A tyrosine in a loop of the target, a bacterial transcriptional regulator, lay at the centre of the site modelled for a 120-residue nanobody. The structures were models and the outcomes were computed from them, so every effect on binding is a prediction and none is a measurement.

Target sequence: MGFVSKEKFAVEVGKRIKKYREEAGMSQEELAHKCEMYRTYIGHLENGRYSPSAYILMKIAKSLKTPIQNLYP

Starting nanobody: QVQLVETGGGLVQAGGSLRLSCAASGNISSFSVMGWFRQAPGKQRELVAAIFSSGDTDYADSVKGRFTISRDNTKGSVYLQMNSLKPEDTAVYYCAASYNPYSPSDIDYWGRGTQVTVSS

Predicted starting complex, target first:
Amino acid sequence: MGFVSKEKFAVEVGKRIKKYREEAGMSQEELAHKCEMYRTYIGHLENGRYSPSAYILMKIAKSLKTPIQNLYP
Amino acid sequence: QVQLVETGGGLVQAGGSLRLSCAASGNISSFSVMGWFRQAPGKQRELVAAIFSSGDTDYADSVKGRFTISRDNTKGSVYLQMNSLKPEDTAVYYCAASYNPYSPSDIDYWGRGTQVTVSS
Repeated sequence: MGFVSKEKFAVEVGKRIKKYREEAGMSQEELAHKCEMYRTYIGHLENGRYSPSAYILMKIAKSLKTPIQNLYP
Repeated sequence: QVQLVETGGGLVQAGGSLRLSCAASGNISSFSVMGWFRQAPGKQRELVAAIFSSGDTDYADSVKGRFTISRDNTKGSVYLQMNSLKPEDTAVYYCAASYNPYSPSDIDYWGRGTQVTVSS
């Protein structure tokens, strides 16, 4: 069994970002502000458009106050 | 080298409109994002609106429905149409451009700013 595809990985990470953002009661705008990112970029990540770097995931996890492993499938 | 020059600021009564223009010296199609920030006295500079090379736009919640950002690649210009202005919109408005489409904290070029004052 090889690695999960980059596309499938991005979709699952995006779902997890959305899940934990909603559990924290944050809008995309609020999360974007905390992460120093554009709201459109948060939207793209949640929709699985990009496979974010480890640094981007660290910023998101810290802003959501959740362990970074929760954002990985 | 790129220079950004803002025009269109001024004094306007609440409820009025202004259109800000930003002329860039150079090819604006190379920037991933261009936009407008503002800074009121005693406050931090904040993103107002951004337009991406994809055509996507992003707005601060406080201006949604009132402000519209647009660009004209043939003229090398970016515009901010500001309608239904409020005294809270009073600030220096800065044009900005960046090669980084992910973070408004990473701006490559700033304009000098234009004052917008909204009187009640």

Numbering runs sequentially along each chain and follows no antibody scheme. The central tyrosine, target Y38, was surrounded by binder V33 (CDR1), L47 (framework), A50 and F52 (CDR2) and P104 (CDR3). On one side, CDR2 made polar contacts with target R39, T40 and H44, and on the other, CDR3 met target E36, M37 and Y41. Each trial was built on and compared with the reference, the best design up to that point, which was initially the starting nanobody.

## Trial 1: S105W

S105W ranked lower than the reference and was discarded. The CDR3 serine had only grazed target E36, and with tryptophan in its place the binder could not be positioned reliably. The large ring may have been hard to accommodate at this edge of the site.

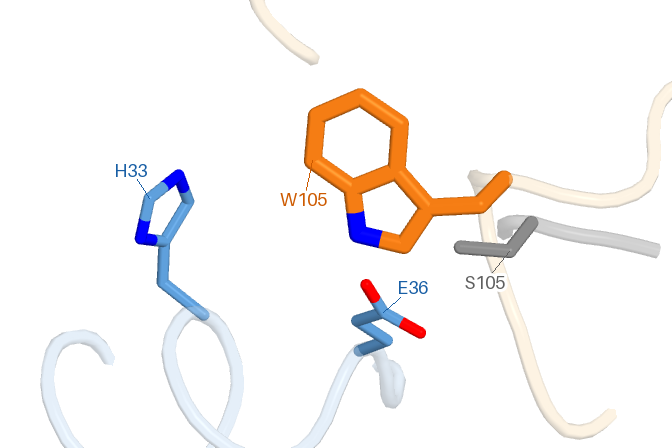
S105W beside target H33 and E36, with the old side chain in gray, the new one in orange and target residues in blue. These views use one predicted model apiece and draw its polar contacts as dashes; a bond that most other predictions lack is treated as absent in the text.

## Trial 2: D58L

The predicted effect of D58L was negative. In CDR2, D58 had formed a salt bridge with target R39, hydrogen-bonded to the backbone of R39 and T40, and rested against T40. Leucine is similar in size but can make none of those polar bonds, which probably explains why no dependable binding mode emerged. Aspartate was retained.

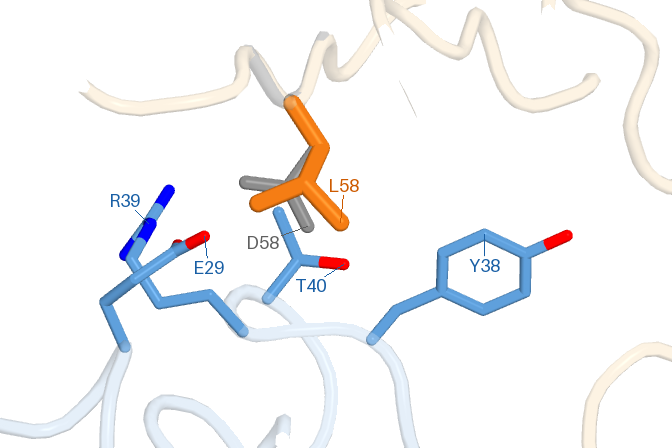
D58L, laid onto the earlier design's pose, with target E29, Y38, R39 and T40.

## Trial 3: D56E/P101G

D56E/P101G was inferior by the score and was dropped. D56 in CDR2 had hydrogen-bonded to target H44, while P101 in CDR3 had lightly touched target Y38. The variant's placement was uncertain. A longer acid could have misaligned the hydrogen bond, or glycine could have loosened the loop, but the two effects could not be separated.

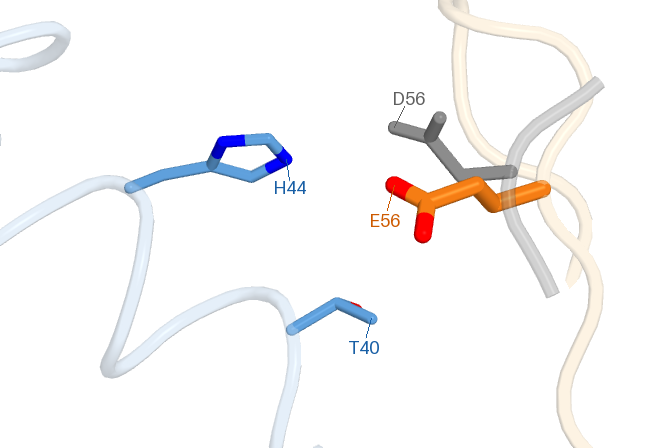
D56E near target T40 and H44.

## Trial 4: V33K

With V33K, the design ranked lower, and valine stayed. This CDR1 residue had formed part of the nonpolar surface around target Y38. The lysine variant gave no trustworthy complex, suggesting that a long, charged side chain fitted poorly beside the ring.

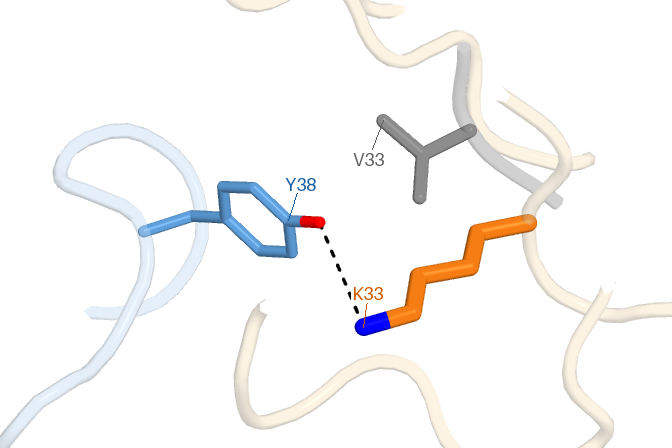
V33K next to target Y38.

## Trial 5: F52L

F52L had a negative predicted effect and was not kept. The CDR2 phenylalanine had lain against target Y38 and T40, whereas the leucine variant lacked a well-defined orientation. Leucine preserves hydrophobicity, so the size or flat face of the ring probably mattered.

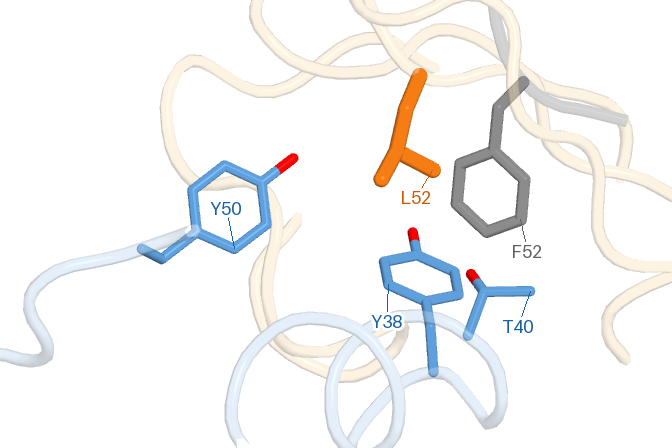
F52L with target Y38, T40 and Y50.

## Trial 6: Y102E

Y102E ranked higher and became the reference. Like the tyrosine before it, this CDR3 glutamate made a backbone-to-backbone hydrogen bond with target Y38 and leaned on target Y41, but it also reached target I56. In CDR2, the T57 backbone gained a hydrogen bond to target R39, and D58 gained one to target T40. The slimmer, charged side chain may have let the whole binder seat better, although it formed no salt bridge.

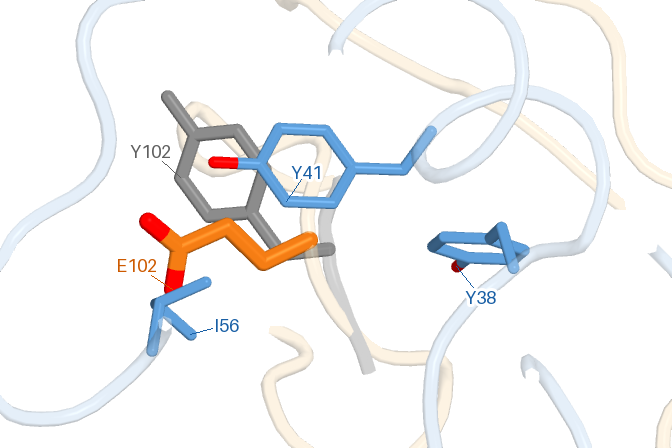
Y102E among target Y38, Y41 and I56.

## Trial 7: S54I/E102Q

S54I/E102Q was far inferior by the score, so the reference stood. In CDR2, isoleucine turned a marginal contact with target H44 into closer packing. Q102 kept the glutamate's contacts and added a hydrogen bond to target Y41. These gains did not explain the decline, which could have come from the lost charge at 102, the added bulk at 54, or both.

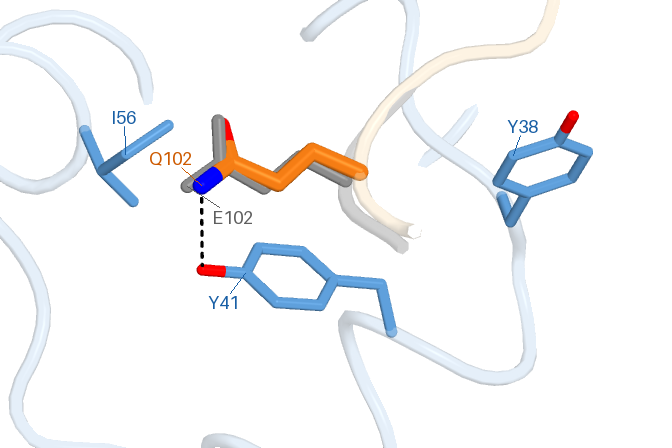
E102Q with target Y38, Y41 and I56.

## Trial 8: S103N/P104V

The CDR3 pair S103N/P104V ranked far lower and was rejected. Asparagine lost the serine's hydrogen bond to the backbone of target E36 and only brushed E36 and Y38. Valine gave up the proline's contact with target M37, stayed against Y38, and gained packing and a backbone hydrogen bond with E36.

Elsewhere, binder P101 lost the contact it had by then with target Y41, E102 hydrogen-bonded to Y41, and D58 moved against target R39. The loop appeared to have shifted, though neither edit could be singled out.

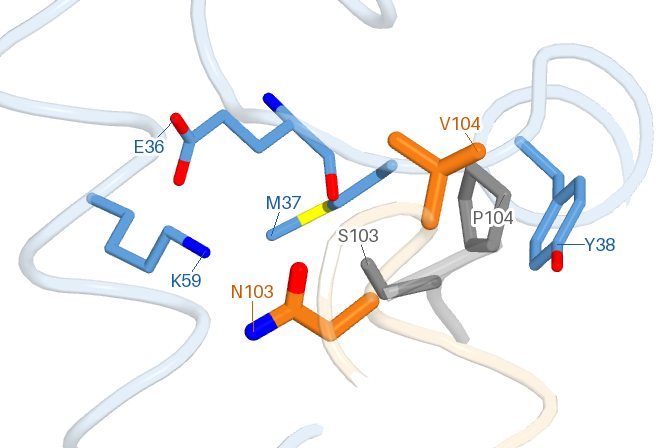
S103N/P104V near target E36, M37, Y38 and K59.

## Trial 9: S103A/P104G

For S103A/P104G, the predicted effect was strongly negative, and the pair was set aside. The edits removed the hydroxyl that had bonded to target E36 and the ring that had covered target M37 and Y38. No reliable arrangement was found, perhaps because the loop had lost both contact surface and rigidity.

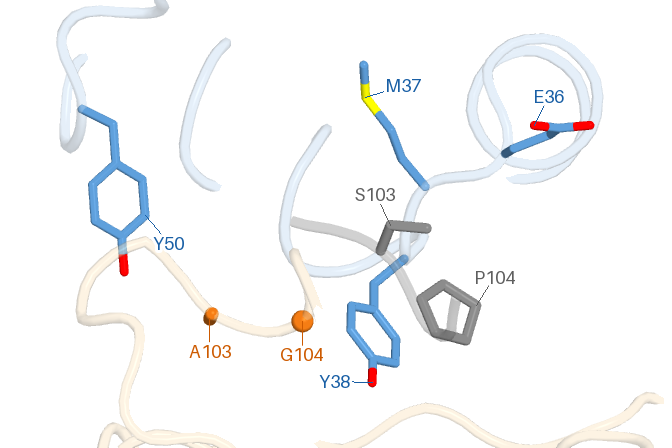
S103A/P104G, laid onto the earlier design's pose, with target E36, M37, Y38 and Y50.

## Trial 10: P104Y

P104Y ranked lower, and proline was retained. Tyrosine preserved the contacts with target M37 and Y38 and added packing and a backbone hydrogen bond with target E36. Binder S103 also gained a hydrogen bond to target K59, and D58 pressed against target R39.

However, the T57 bond to R39 was lost, as were D56 packing and a D58 hydrogen bond at target T40. Binder K64 also approached the similarly charged R39. Proline may have held CDR3 in a shape that allowed CDR2 to sit well, which would fit the valine and glycine variants too.

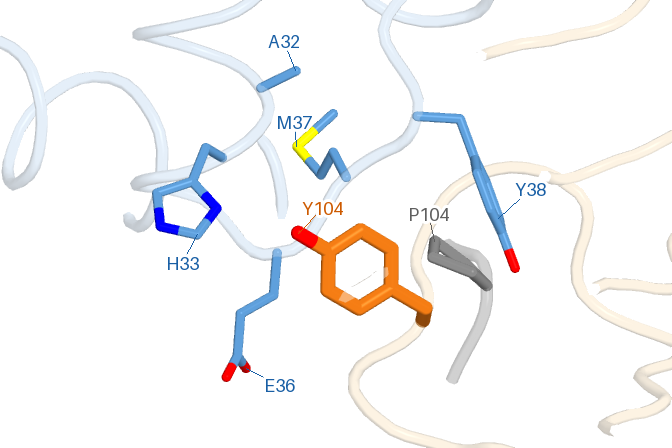
P104Y beside target A32, H33, E36, M37 and Y38.

## Trial 11: F52N

By the score, F52N was far inferior, and it was discarded. A small polar amide replaced the ring that had spanned target Y38 and T40, and the docking became uncertain. The loss of nonpolar surface was a likely cause.

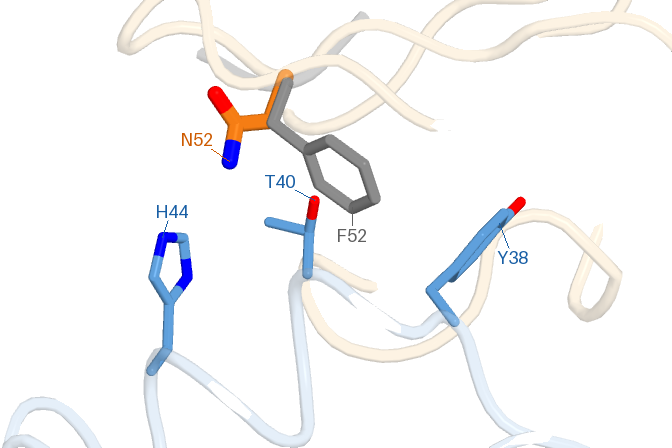
F52N, laid onto the earlier design's pose, with target Y38, T40 and H44.

## Trial 12: F52L

F52L, now made in the design carrying E102, ranked far lower and was again dropped. Without the ring against target Y38 and T40, the complex once more could not be modelled with confidence. Together, the leucine and asparagine results pointed to a preference for a broad aromatic side chain.

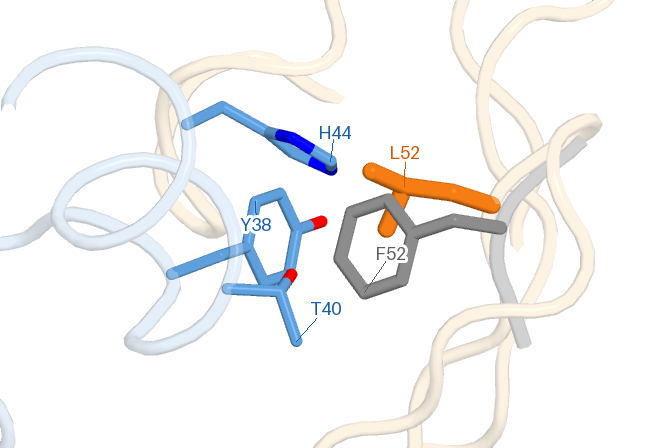
F52L near target Y38, T40 and H44.

## Trial 13: P101I

The predicted effect of P101I was positive, and the edit was carried forward. Isoleucine kept the proline's contact with target Y41 and extended to target Y50. Its branched hydrocarbon probably suited these aromatic surfaces well enough to offset the loss of the backbone hydrogen bond from binder T57 to target R39.

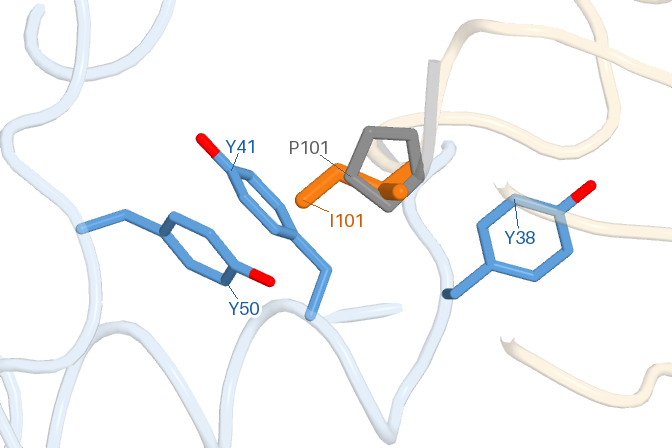
P101I with target Y38, Y41 and Y50.

## Trial 14: D56S/N100D

D56S/N100D ranked lower and was not adopted. Serine lost the aspartate's hydrogen bond to target H44 and kept only slight contact with target T40. In CDR3, residue 100 skimmed target Y38 both before and after, while E102 gained a hydrogen bond to target Y41. The weakened CDR2 contacts were the more visible explanation, but the new charge at 100 may also have contributed.

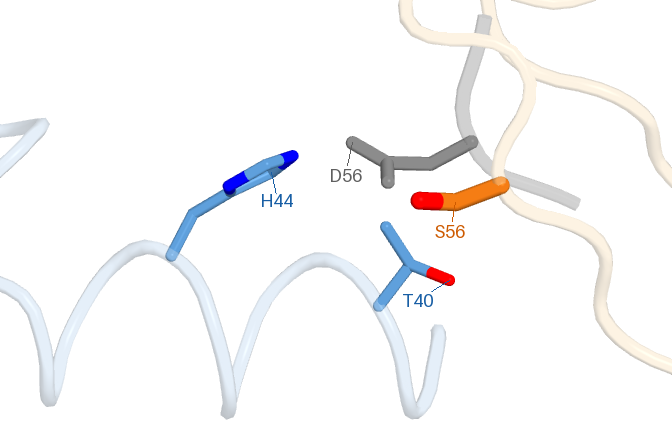
D56S beside target T40 and H44.

## Trial 15: I107T

I107T ranked about level with the reference, which was left unchanged. Both side chains at this CDR3 position made only glancing contact with target Y38, consistent with a peripheral role in this design.

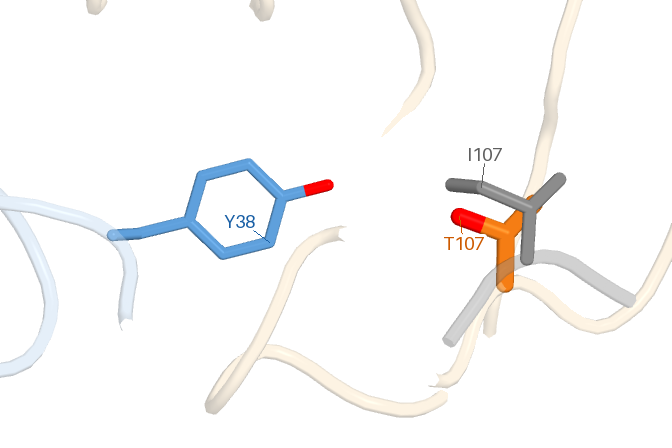
I107T near target Y38.

## Trial 16: D56N/E102N

D56N/E102N had a strongly negative predicted effect and was discarded. It neutralized the aspartate that had engaged target T40 and H44, and it shortened and neutralized the glutamate lying against target Y41 and I56. The variant had no convincing position on the target, and either edit could have been responsible.

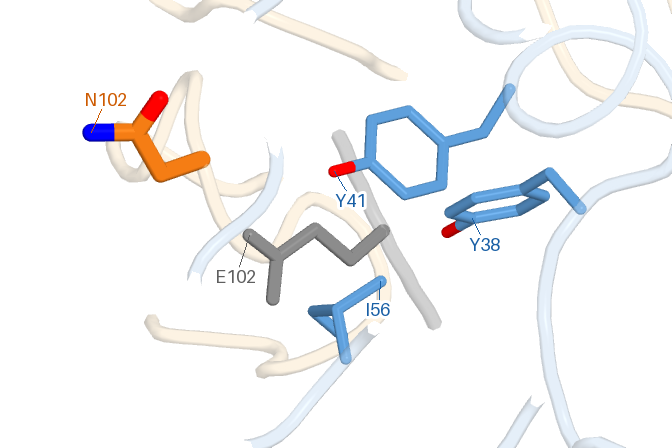
E102N, laid onto the earlier design's pose, with target Y38, Y41 and I56.

## Trial 17: E102M

E102M on its own ranked far lower, so glutamate remained. Methionine kept the backbone bond with target Y38 and the packing against Y41 and I56, leaving the result unexplained by contacts. Tyrosine, glutamine, asparagine and methionine all lack glutamate's charge, and each appeared in a lower-ranked design. This suggested that negative charge was favored here, although the two amides had been tested only alongside other edits.

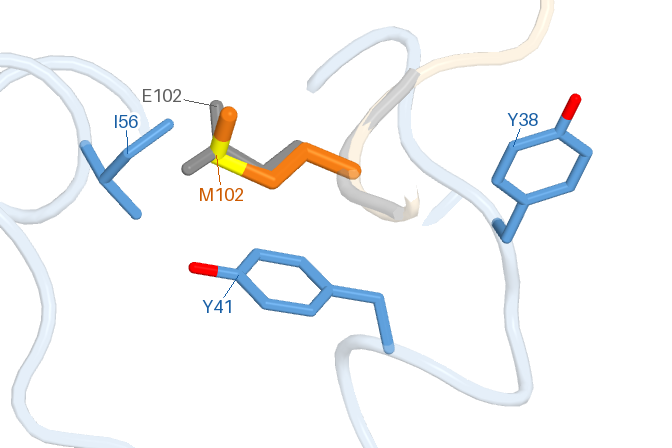
E102M among target Y38, Y41 and I56.

## Trial 18: S54T/S103M

S54T/S103M was superior by the score and replaced the reference. Threonine, like serine, made only faint contact with target H44. Methionine gave up the hydrogen bond to the backbone of target E36 and instead lay against target M37, Y55 and K59. The bond from binder T57 to target R39 also returned. The long, flexible methionine plausibly filled a largely nonpolar patch, but its contribution was not isolated from that of S54T.

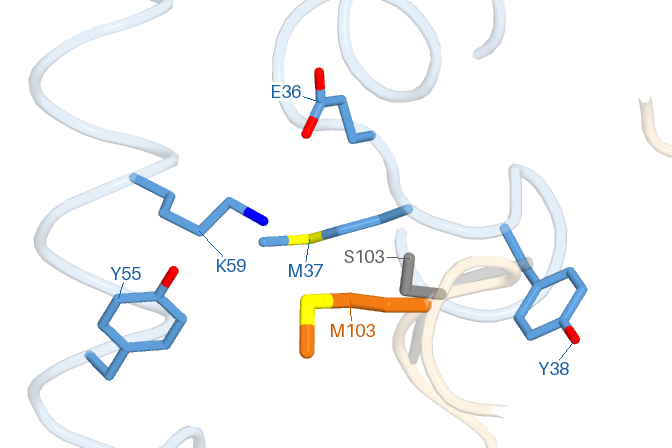
S103M with target E36, M37, Y38, Y55 and K59.

## Trial 19: I107T

Made in the new reference, I107T ranked far lower and was rejected. Residue 107 still only grazed target Y38, and the one contact lost was the packing of binder D58 against target T40. That small difference hardly explained so large a drop. An edit that had been neutral earlier evidently could not be assumed neutral in another background.

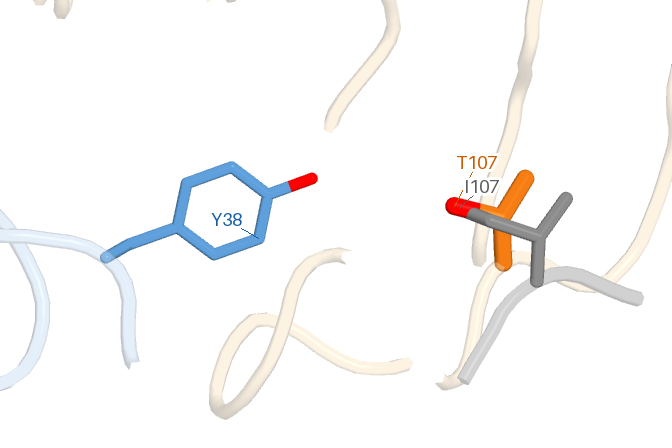
I107T next to target Y38.

## The final design and the target's preferences

The best design came from trial 18 and carried S54T/P101I/Y102E/S103M. It ranked far higher than the starting nanobody, and its predicted interface was moderately confident.

Final nanobody: QVQLVETGGGLVQAGGSLRLSCAASGNISSFSVMGWFRQAPGKQRELVAAIFSTGDTDYADSVKGRFTISRDNTKGSVYLQMNSLKPEDTAVYYCAASYNIEMPSDIDYWGRGTQVTVSS

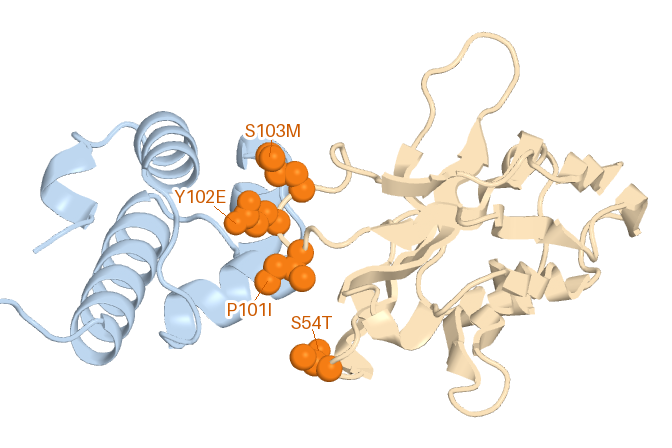
The whole final complex, with the target in pale blue, the binder in pale orange and the side chains that differ from the start as orange spheres.

The predictions favored a nonpolar enclosure for target Y38, built from binder V33, L47, A50, F52 and P104, with an aromatic ring at 52 and proline at 104. Beside it, they favored short acids in CDR2: D58 for target R39 and T40, and D56 for target H44, although position 56 was only ever edited in pairs. In the framework, K64 formed a salt bridge with target E29 while D61 remained close to that like charge, and neither position was tested.

In CDR3, the preferred pattern was a branched hydrophobic residue at 101 for target Y41 and Y50, and glutamate at 102 against Y41 and I56, with its backbone bonded to Y38. Methionine at 103, introduced together with T54, covered target M37, Y55 and K59.

The predictions argued against lysine at 33, tryptophan at 105, threonine at 107 in the final background, smaller side chains at 52, replacement of P104, and removal of the charge at 58 or 102. Added contacts were not sufficient in themselves, since several variants gained them and still ranked lower.